Nanobody substitutions against a Streptomyces L,D-transpeptidase domain protein

The target was a Streptomyces protein containing an L,D-transpeptidase catalytic domain. The site in question spanned several strands and their neighboring loops. All structures and binding effects described here were computed, and none was measured.

Target sequence: MVPHALRTRLAPLALTAALVGGLAVTTTATAPEAQAAGGGYYLYFKKNSANPTNSRLYLMKSVPKAKDKIIAKYRAGSGNGSTNECARNKGWLPGTTTKNGKYAIEFHRTDYDGVINGYVIKLSDKRCSNGTKRTELFVHSEMKPNGKQGTIESERWDGPNDYYSNGCVKLTPGDIKDLFAKAKRYGWPTTMYVVK

Starting nanobody (VHH) sequence: QVQLQQSGGGLVQAGGSLRLSCAASGRTDDLDYMGWFRQAPGKEREFVGGIKLFEGSITYADSVRGRFTISRDDAKATVYLQMNSLKPEDTAVYYCATNRVVDDDDDDTEYDIWGQGTQVTVSS

Structure prediction before any mutation:
């Protein structure tokens, strides 16, 4: 990826070595990566109103002058069946258009150890349509912090009921590991769009 | 279902201007790209310019760069093609086309929704 015409103005986030060394210089909105290579990557979560646990999470590649390319597609769920995006601890992840459903990806981990464990992608907070703030939003699965299956409910994925959540986006352990492998291979997205 | 309704066009003298509109109706919240194309009699359809609806980036064909401008009104789900300094060579039927970010179709479809076409005639 060597677009010489555009290199002078960009602070490319793809230079992880420079970012690792750079403390505090934080430039959060480096969305222009799509310009640099014609190849930015993003997550796209299309919610299913008829069955929120059977929604779709996509890893997308932005393609200049053409339709964006689907790199991977996964079943994912959000919420406990409720489509009320303002219902804390129940409703699906807020967002109905790419405008109001734009999230920053704050970090990703494979060894997270908290209320949720293992492979996680942390999303920015979001205010829903009535102003209620939704926080602690992740893309995750059910696994132990080391990524393996355990015996308690929060560490075990054993059927379609595990797609229910309090608002986070949940997918199977195999699917989130595949997503991480692809994101590592192609490039980690910094943005997720949530649409209805 | 999405439908595209075109308006504008007509007859204009060389050097003149026209503005074409492409209004999307129906489910418009997951459209990825809006492109403008033209086809002169006996010729293949060619790309004129387009806009990526999420990021807003705009691309023009070399033959129209500097003369044509794409803009949009998100509230009306409408994309415009402002055509200035028109030449007789710009005479064609102009089409807008779009696609969804993802669709229920199996494969990668470039453009699956087209407007009805608008005639632009530039007299010398």
């Amino acid at each position: 990826m060597v677009p010489h015409a555009l290199r002078t103005r960009l602070a490319p986030l793809a230079l992880t070595a420079a970012l690792v060394g750079g403390l505090a210089v934080t430039t959060t909105a480096t969305a222009p990566e799509a310009q640099a290579a014609g190849g930015g990557y993003y997550l796209y979560f299309k919610k299913n109103s008829a069955n929120p646990t059977n929604s779709r999470l996509y890893l997308m590649k932005s393609v200049p002058k053409a339709k964006d390319k689907i790199i991977a597609k996964y079943r994912a769920g959000s919420g406990n069946g409720s489509t009320n995006e303002c219902a804390r601890n129940k409703g699906w992840l807020p967002g109905t258009t790419t405008k109001n459903g734009k999230y920053a990806i704050e970090f990703h981990r494979t060894d997270y150890d908290g209320v949720i464990n293992g492979y996680v992608i942390k999303l920015s907070d979001k205010r829903c349509s009535n102003g209620t703030k939704r926080t602690e939003l992740f893309v995750h699965s059910e696994m132990k912090p080391n990524g393996k299956q355990g015996t308690i409910e929060s560490e075990r994925w054993d059927g379609p009921n595990d797609y229910y959540s309090n608002g986070c986006v949940k997918l199977t352990p195999g699917d989130i590991k595949d997503l991480f492998a692809k994101a590592k291979r192609y490039g980690w997205p910094t943005t997720m769009y949530v649409v209805k | 279902q999405v439908q595209l309704q075109q308006s504008g066009g007509g007859l204009v003298q060389a050097g003149g201007s026209l503005r074409l509109s492409c209004a999307a109706s129906g489910r418009t919240d997951d459209l990825d790209y809006m492109g403008w194309f033209r086809q002169a009699p006996g010729k293949e359809r060619e790309f004129v310019g387009g806009i990526k609806l999420f990021e807003g980036s705009i691309t023009y064909a070399d033959s129209v760069r500097g003369r044509f401008t794409i803009s949009r009104d998100d509230a009306k789900a409408t994309v415009y093609l402002q055509m200035n300094s028109l030449k007789p060579e710009d005479t064609a039927v102009y089409y807008c086309a779009t696609n969804r970010v993802v669709d229920d179709d199996d494969d990668d479809t470039e453009y699956d929704i087209w407007g009805q076409g608008t005639q632009v005639t530039v007299s010398s």

Numbering runs sequentially along each chain, without an antibody scheme. Each variant was built on and compared with the best design so far, called the template.

1. V101L/T109E enlarged a hydrophobic side chain and added an acid in CDR3. The starting design had no dependable placement on the target, so neither old residue had known partners. The binder with V101L/T109E was predicted to bind less avidly than the template. It also failed to settle, leaving no contacts to explain the decline.

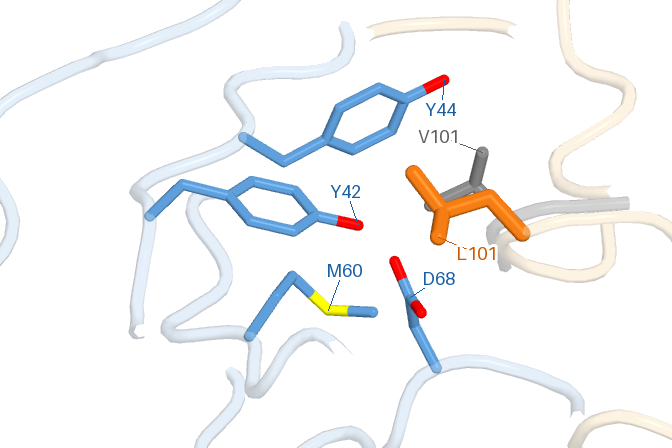
V101L near target Y42, Y44, M60 and D68, with the old side chain gray, the new one orange and target residues blue. Each close-up shows one of several predicted models, with close polar atoms joined by dashes; some don't hold up in repeat predictions, and the text doesn't count them.

2. V101L/V102Y enlarged adjacent CDR3 valines, again without known partners. The computed binding verdict was unfavorable. No reliable pose emerged. Both unsuccessful pairs shared V101L, but it was never tested alone.

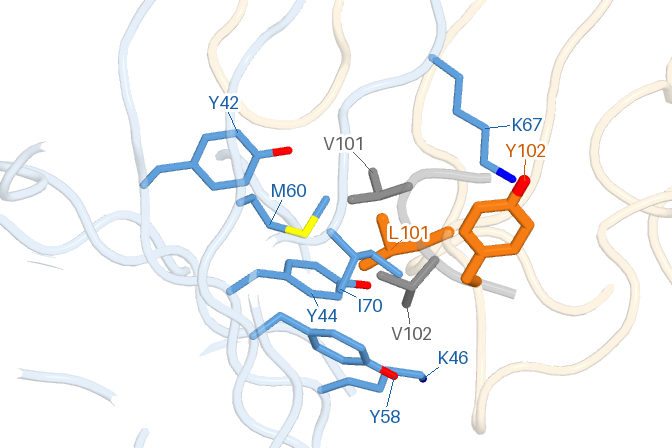
V101L/V102Y near target Y42, Y44, Y58 and I70.

3. D30Q/D32W exchanged two CDR1 acids, whose contacts were unknown, for an amide and a large aromatic ring. In the model, the pair appeared to impair binding. The placement remained uncertain and offered no explanation.

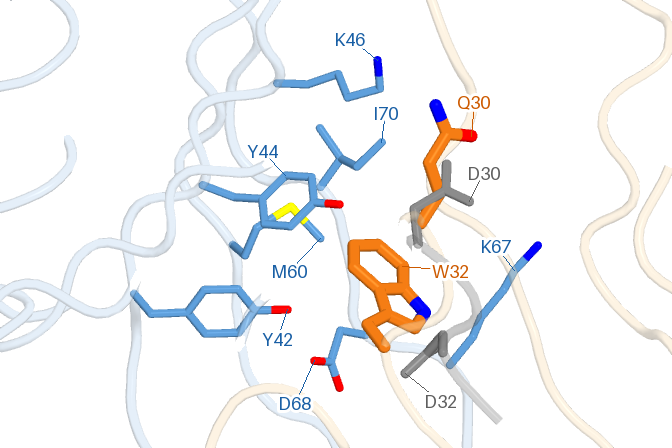
D30Q/D32W near target Y42, Y44, K67 and D68.

4. D103G/E110D removed one CDR3 acid and shortened another, neither with established contacts. The pair was predicted to make the binder superior to the template, and it was carried forward. A credible pose now appeared, in which D110 lay against target K67 and formed a salt bridge with it, while G103 made no consistent contact. The shorter acid may have suited the lysine, or glycine may have let the loop bend, but the two effects were not separated.

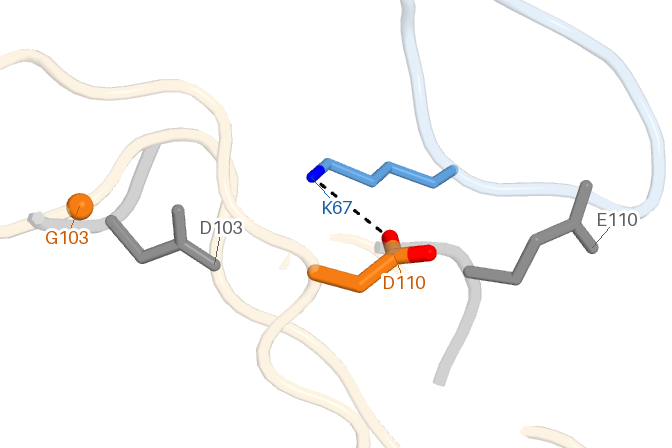
D103G/E110D with target K67, the two designs superposed.

5. Y33W/D108L altered CDR1 Y33, which rested against target K65, and CDR3 D108, which touched target I70. With both in the sequence, expected affinity was lower. The pose became unreliable. Leucine might seem a natural partner for isoleucine, but any benefit could have been masked by the bulkier tryptophan.

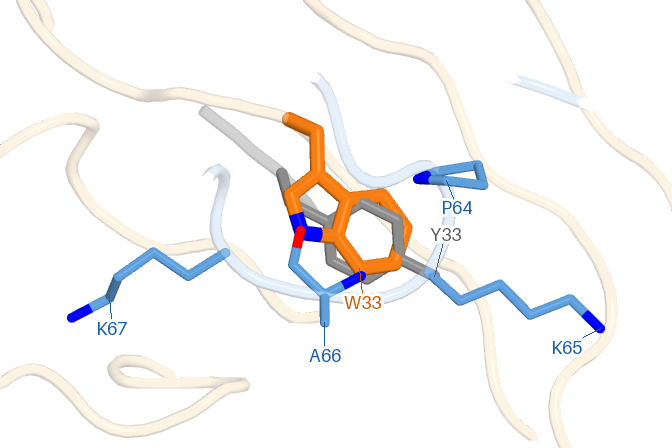
Y33W near target P64, K65, A66 and K67.

6. G103A added a methyl group at a CDR3 position with no lasting target contact. This binder was expected to bind less avidly than the template. Its placement was no longer clear. Glycine permits backbone angles that other residues disfavor, so loop shape was a plausible cause.

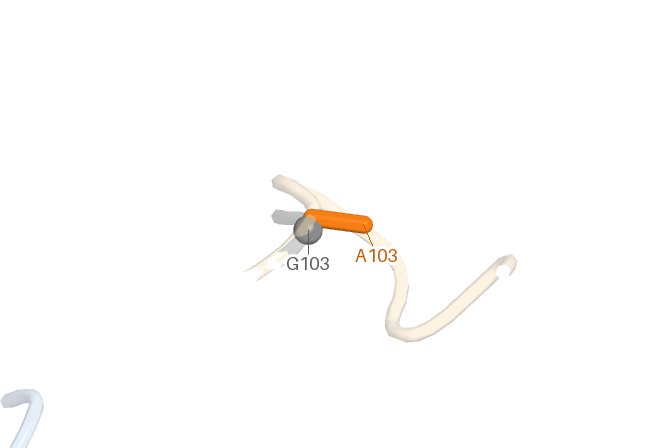
G103A on the template's pose, with no target residue near enough to draw.

7. T59V/D106S changed CDR2 T59, which touched target K65, and CDR3 D106, which formed salt bridges with target R56 and K73 and a backbone hydrogen bond to K73. The predicted verdict on binding was unfavorable. The variant had no trustworthy pose. Serine cannot form salt bridges, which may have mattered, although valine also removed a hydroxyl near a lysine.

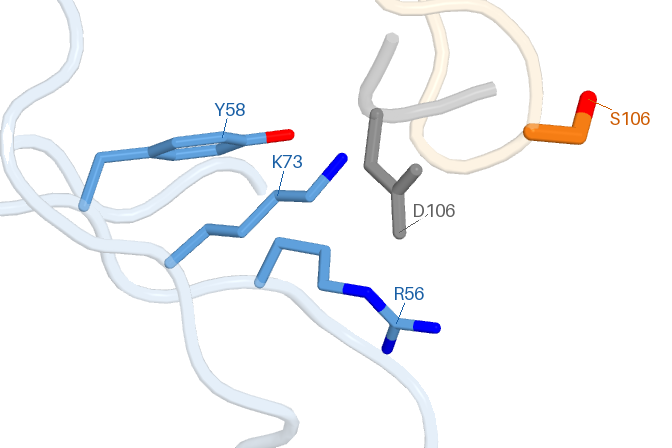
D106S on the template's pose, near target R56, Y58 and K73.

8. N99L/D110Q replaced two CDR3 residues that lay against target K67, including its salt-bridge partner D110. The substitutions appeared to impair modelled binding severely. The binder lost its defined placement. Removing both an amide and a negative charge probably left the lysine's surroundings less hospitable.

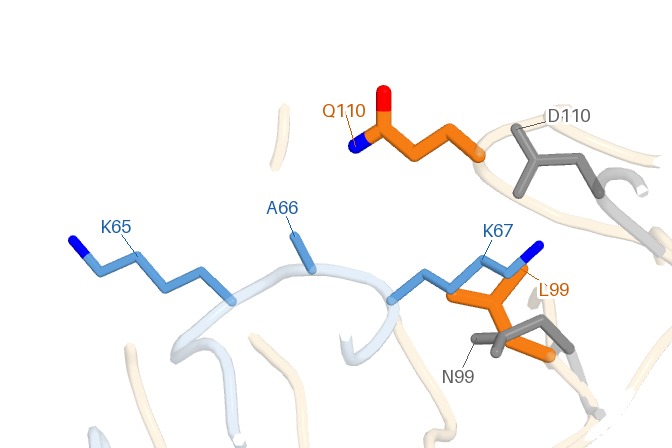
N99L/D110Q on the template's pose, near target K65, A66 and K67.

9. N99Q lengthened the amide beside target K67 by one methylene. It was predicted to make the binder far inferior to the template. No dependable pose remained. Since the amide was preserved, side-chain length presumably mattered here.

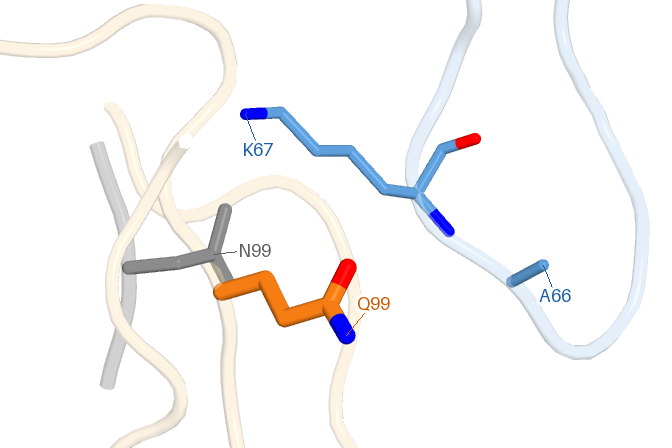
N99Q near target A66 and K67.

10. D29Y put an aromatic ring in CDR1, where aspartate only grazed target T96, T97, T98 and K196. Once D29Y was in the sequence, computed affinity fell. The pose became uncertain, and such faint original contacts did little to explain why.

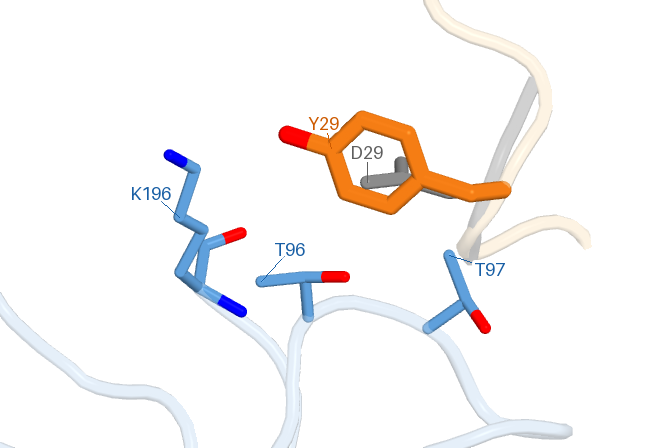
D29Y on the template's pose, near target T96, T97 and K196.

11. N99M offered a flexible, nonpolar side chain where asparagine met target K67. The binder with N99M was predicted to bind less avidly than the template. It could not be placed reliably. Leucine, glutamine and methionine are all bulkier than asparagine, suggesting that this position had little room to spare.

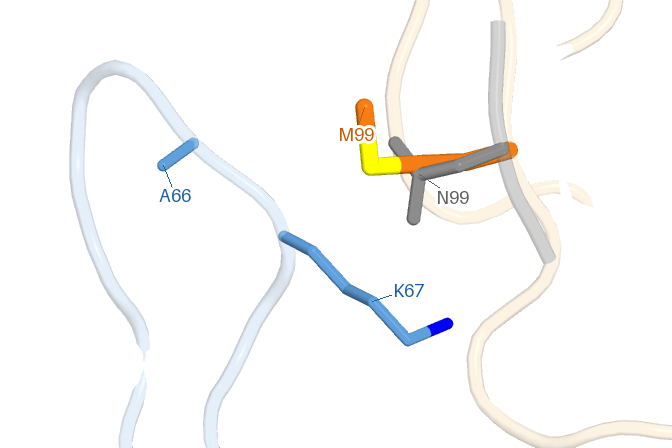
N99M near target A66 and K67.

12. D29E/D108V lengthened the acid that brushed the target's T96–T98 loop and K196, and made the residue against target I70 hydrophobic. The modelled binding verdict was strongly unfavorable. No clear pose survived. Both positions had now fared poorly with different replacements, though D108 was never changed alone.

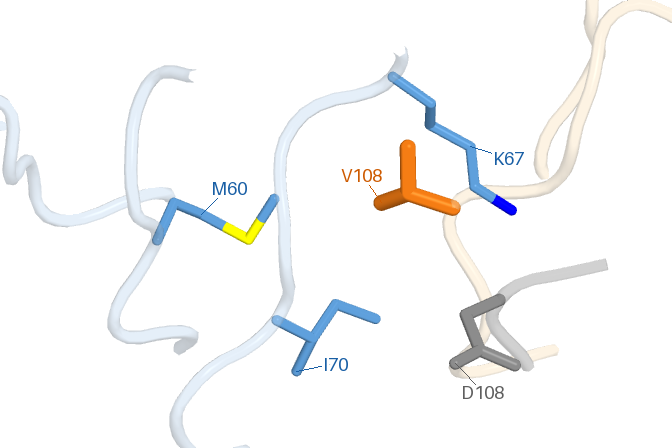
D108V near target M60, K67 and I70.

13. R100D reversed the charge of a CDR3 residue that made only glancing contact with target K67. In the prediction, it appeared to impair binding greatly. The placement was lost, even though an acid near lysine looked attractive. The contacts did not account for this; arginine may have supported the already acidic loop from within.

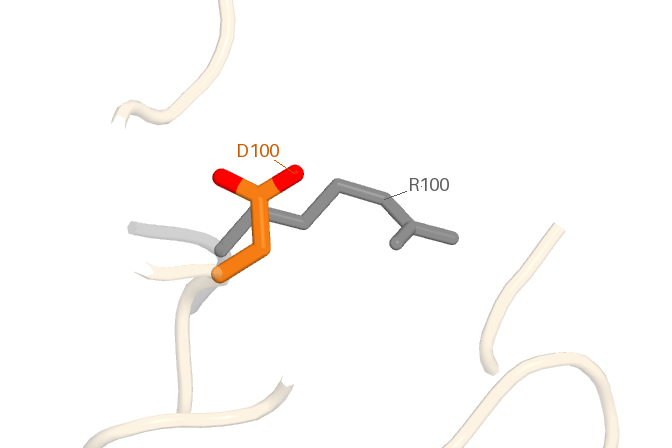
R100D, with no target residue near enough to draw.

14. D32N neutralized a CDR1 residue that lay against target D68 and hydrogen-bonded to its backbone, bringing two negative charges close together. D32N was predicted to make the binder superior, and this variant became the template. N32 kept those contacts and added another hydrogen bond to D68. The pose shifted, and binder V102 lost contact with target Y44. The likely gain came from replacing repulsion with a hydrogen-bond donor of nearly the same size, something the earlier tryptophan could not offer.

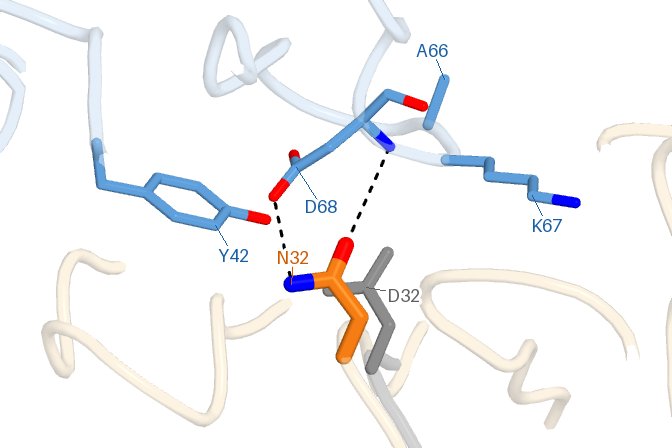
D32N near target Y42, A66, K67 and D68.

15. Y33E placed an acid where tyrosine rested on target K65. With Y33E in the sequence, predicted affinity was lower. E33 merely skimmed target A66, and the binder moved. Its R27 gained a hydrogen bond to the backbone of target K196, and its V101 reached target Y42, but its R65 approached the like-charged target K65. N32 lost its packing and backbone hydrogen bond with target D68, and N99 left target K67. Position 33 seemed to need nonpolar packing more than an opposite charge.

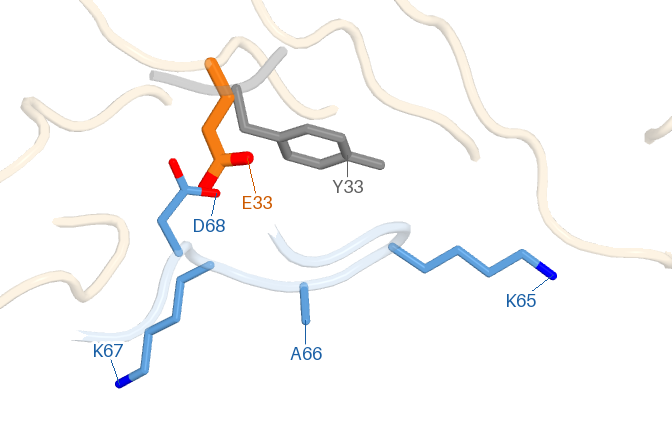
Y33E near target K65, A66, K67 and D68.

16. Y33I/T59E changed two residues that both touched target K65. This binder was expected to bind far more avidly than the template, and replaced it. I33 packed against target K65 and A66, while E59 stayed against K65 without a detected salt bridge. As the pose shifted, binder D107 gained a backbone hydrogen bond to target K67, and D110 met target A66. There were costs: binder E55 neared the like-charged target D68, and D106 lost its salt bridge to target R56 and a hydrogen bond to target Y58. A compact hydrophobe may have fitted the loop better than tyrosine, tryptophan or glutamate, with E59 adding general charge attraction, but neither substitution was isolated.

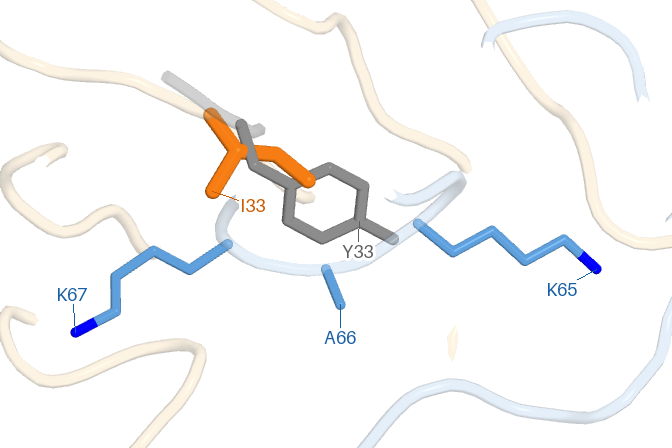
Y33I near target K65, A66 and K67.

17. E55T/D104K altered CDR2 E55, which hydrogen-bonded to target S62 while sitting near target D68, and CDR3 D104, which had no persistent partner. The computed verdict on binding was unfavorable. T55 only brushed target Y193, and K104 found no stable contact. Losing the hydrogen bond may have outweighed relief from repulsion, or the added lysine may have suited this lysine-rich surface poorly.

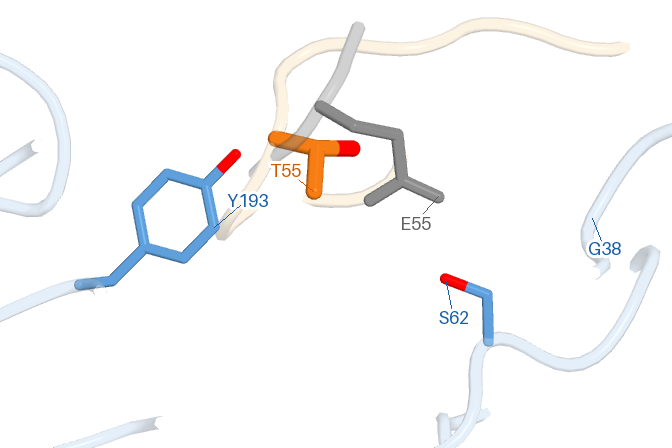
E55T near target G38, S62 and Y193.

The best design overall was variant 16, carrying D32N/Y33I/T59E/D103G/E110D. It was predicted to bind far better than the starting nanobody, with a confidently modelled interface.

Final sequence: QVQLQQSGGGLVQAGGSLRLSCAASGRTDDLNIMGWFRQAPGKEREFVGGIKLFEGSIEYADSVRGRFTISRDDAKATVYLQMNSLKPEDTAVYYCATNRVVGDDDDDTDYDIWGQGTQVTVSS

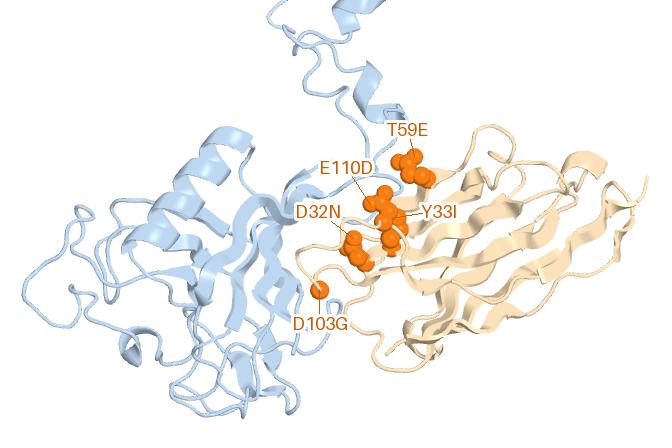
The final complex, with the target pale blue, the binder pale orange and side chains that differ from the start as orange spheres.

The predictions favored a binder that gripped the target's K65–D68 loop. That meant a small neutral hydrogen-bond donor at binder position 32, facing target D68, and the short asparagine at 99, against target K67. Around target K65 and A66, they favored a compact hydrophobe at 33 together with glutamate at 59, while binder F47 and D110 added packing and Y111 a hydrogen bond to the target backbone.

Other modelled contacts involved residues never tested alone. Binder K52 formed a salt bridge with target D68, E55 hydrogen-bonded to target S62, and D105 paired with target K73. Hydrophobic F54, V101 and V102 together covered target Y42, Y44, Y58, I70 and Y193.

The predictions also favored keeping binder D29, R100 and G103 despite their sparse contacts. They argued against an acid at 32 or 33, a larger residue at 99 and, less certainly, stripping the acids from CDR3 positions 104, 106, 108 and 110.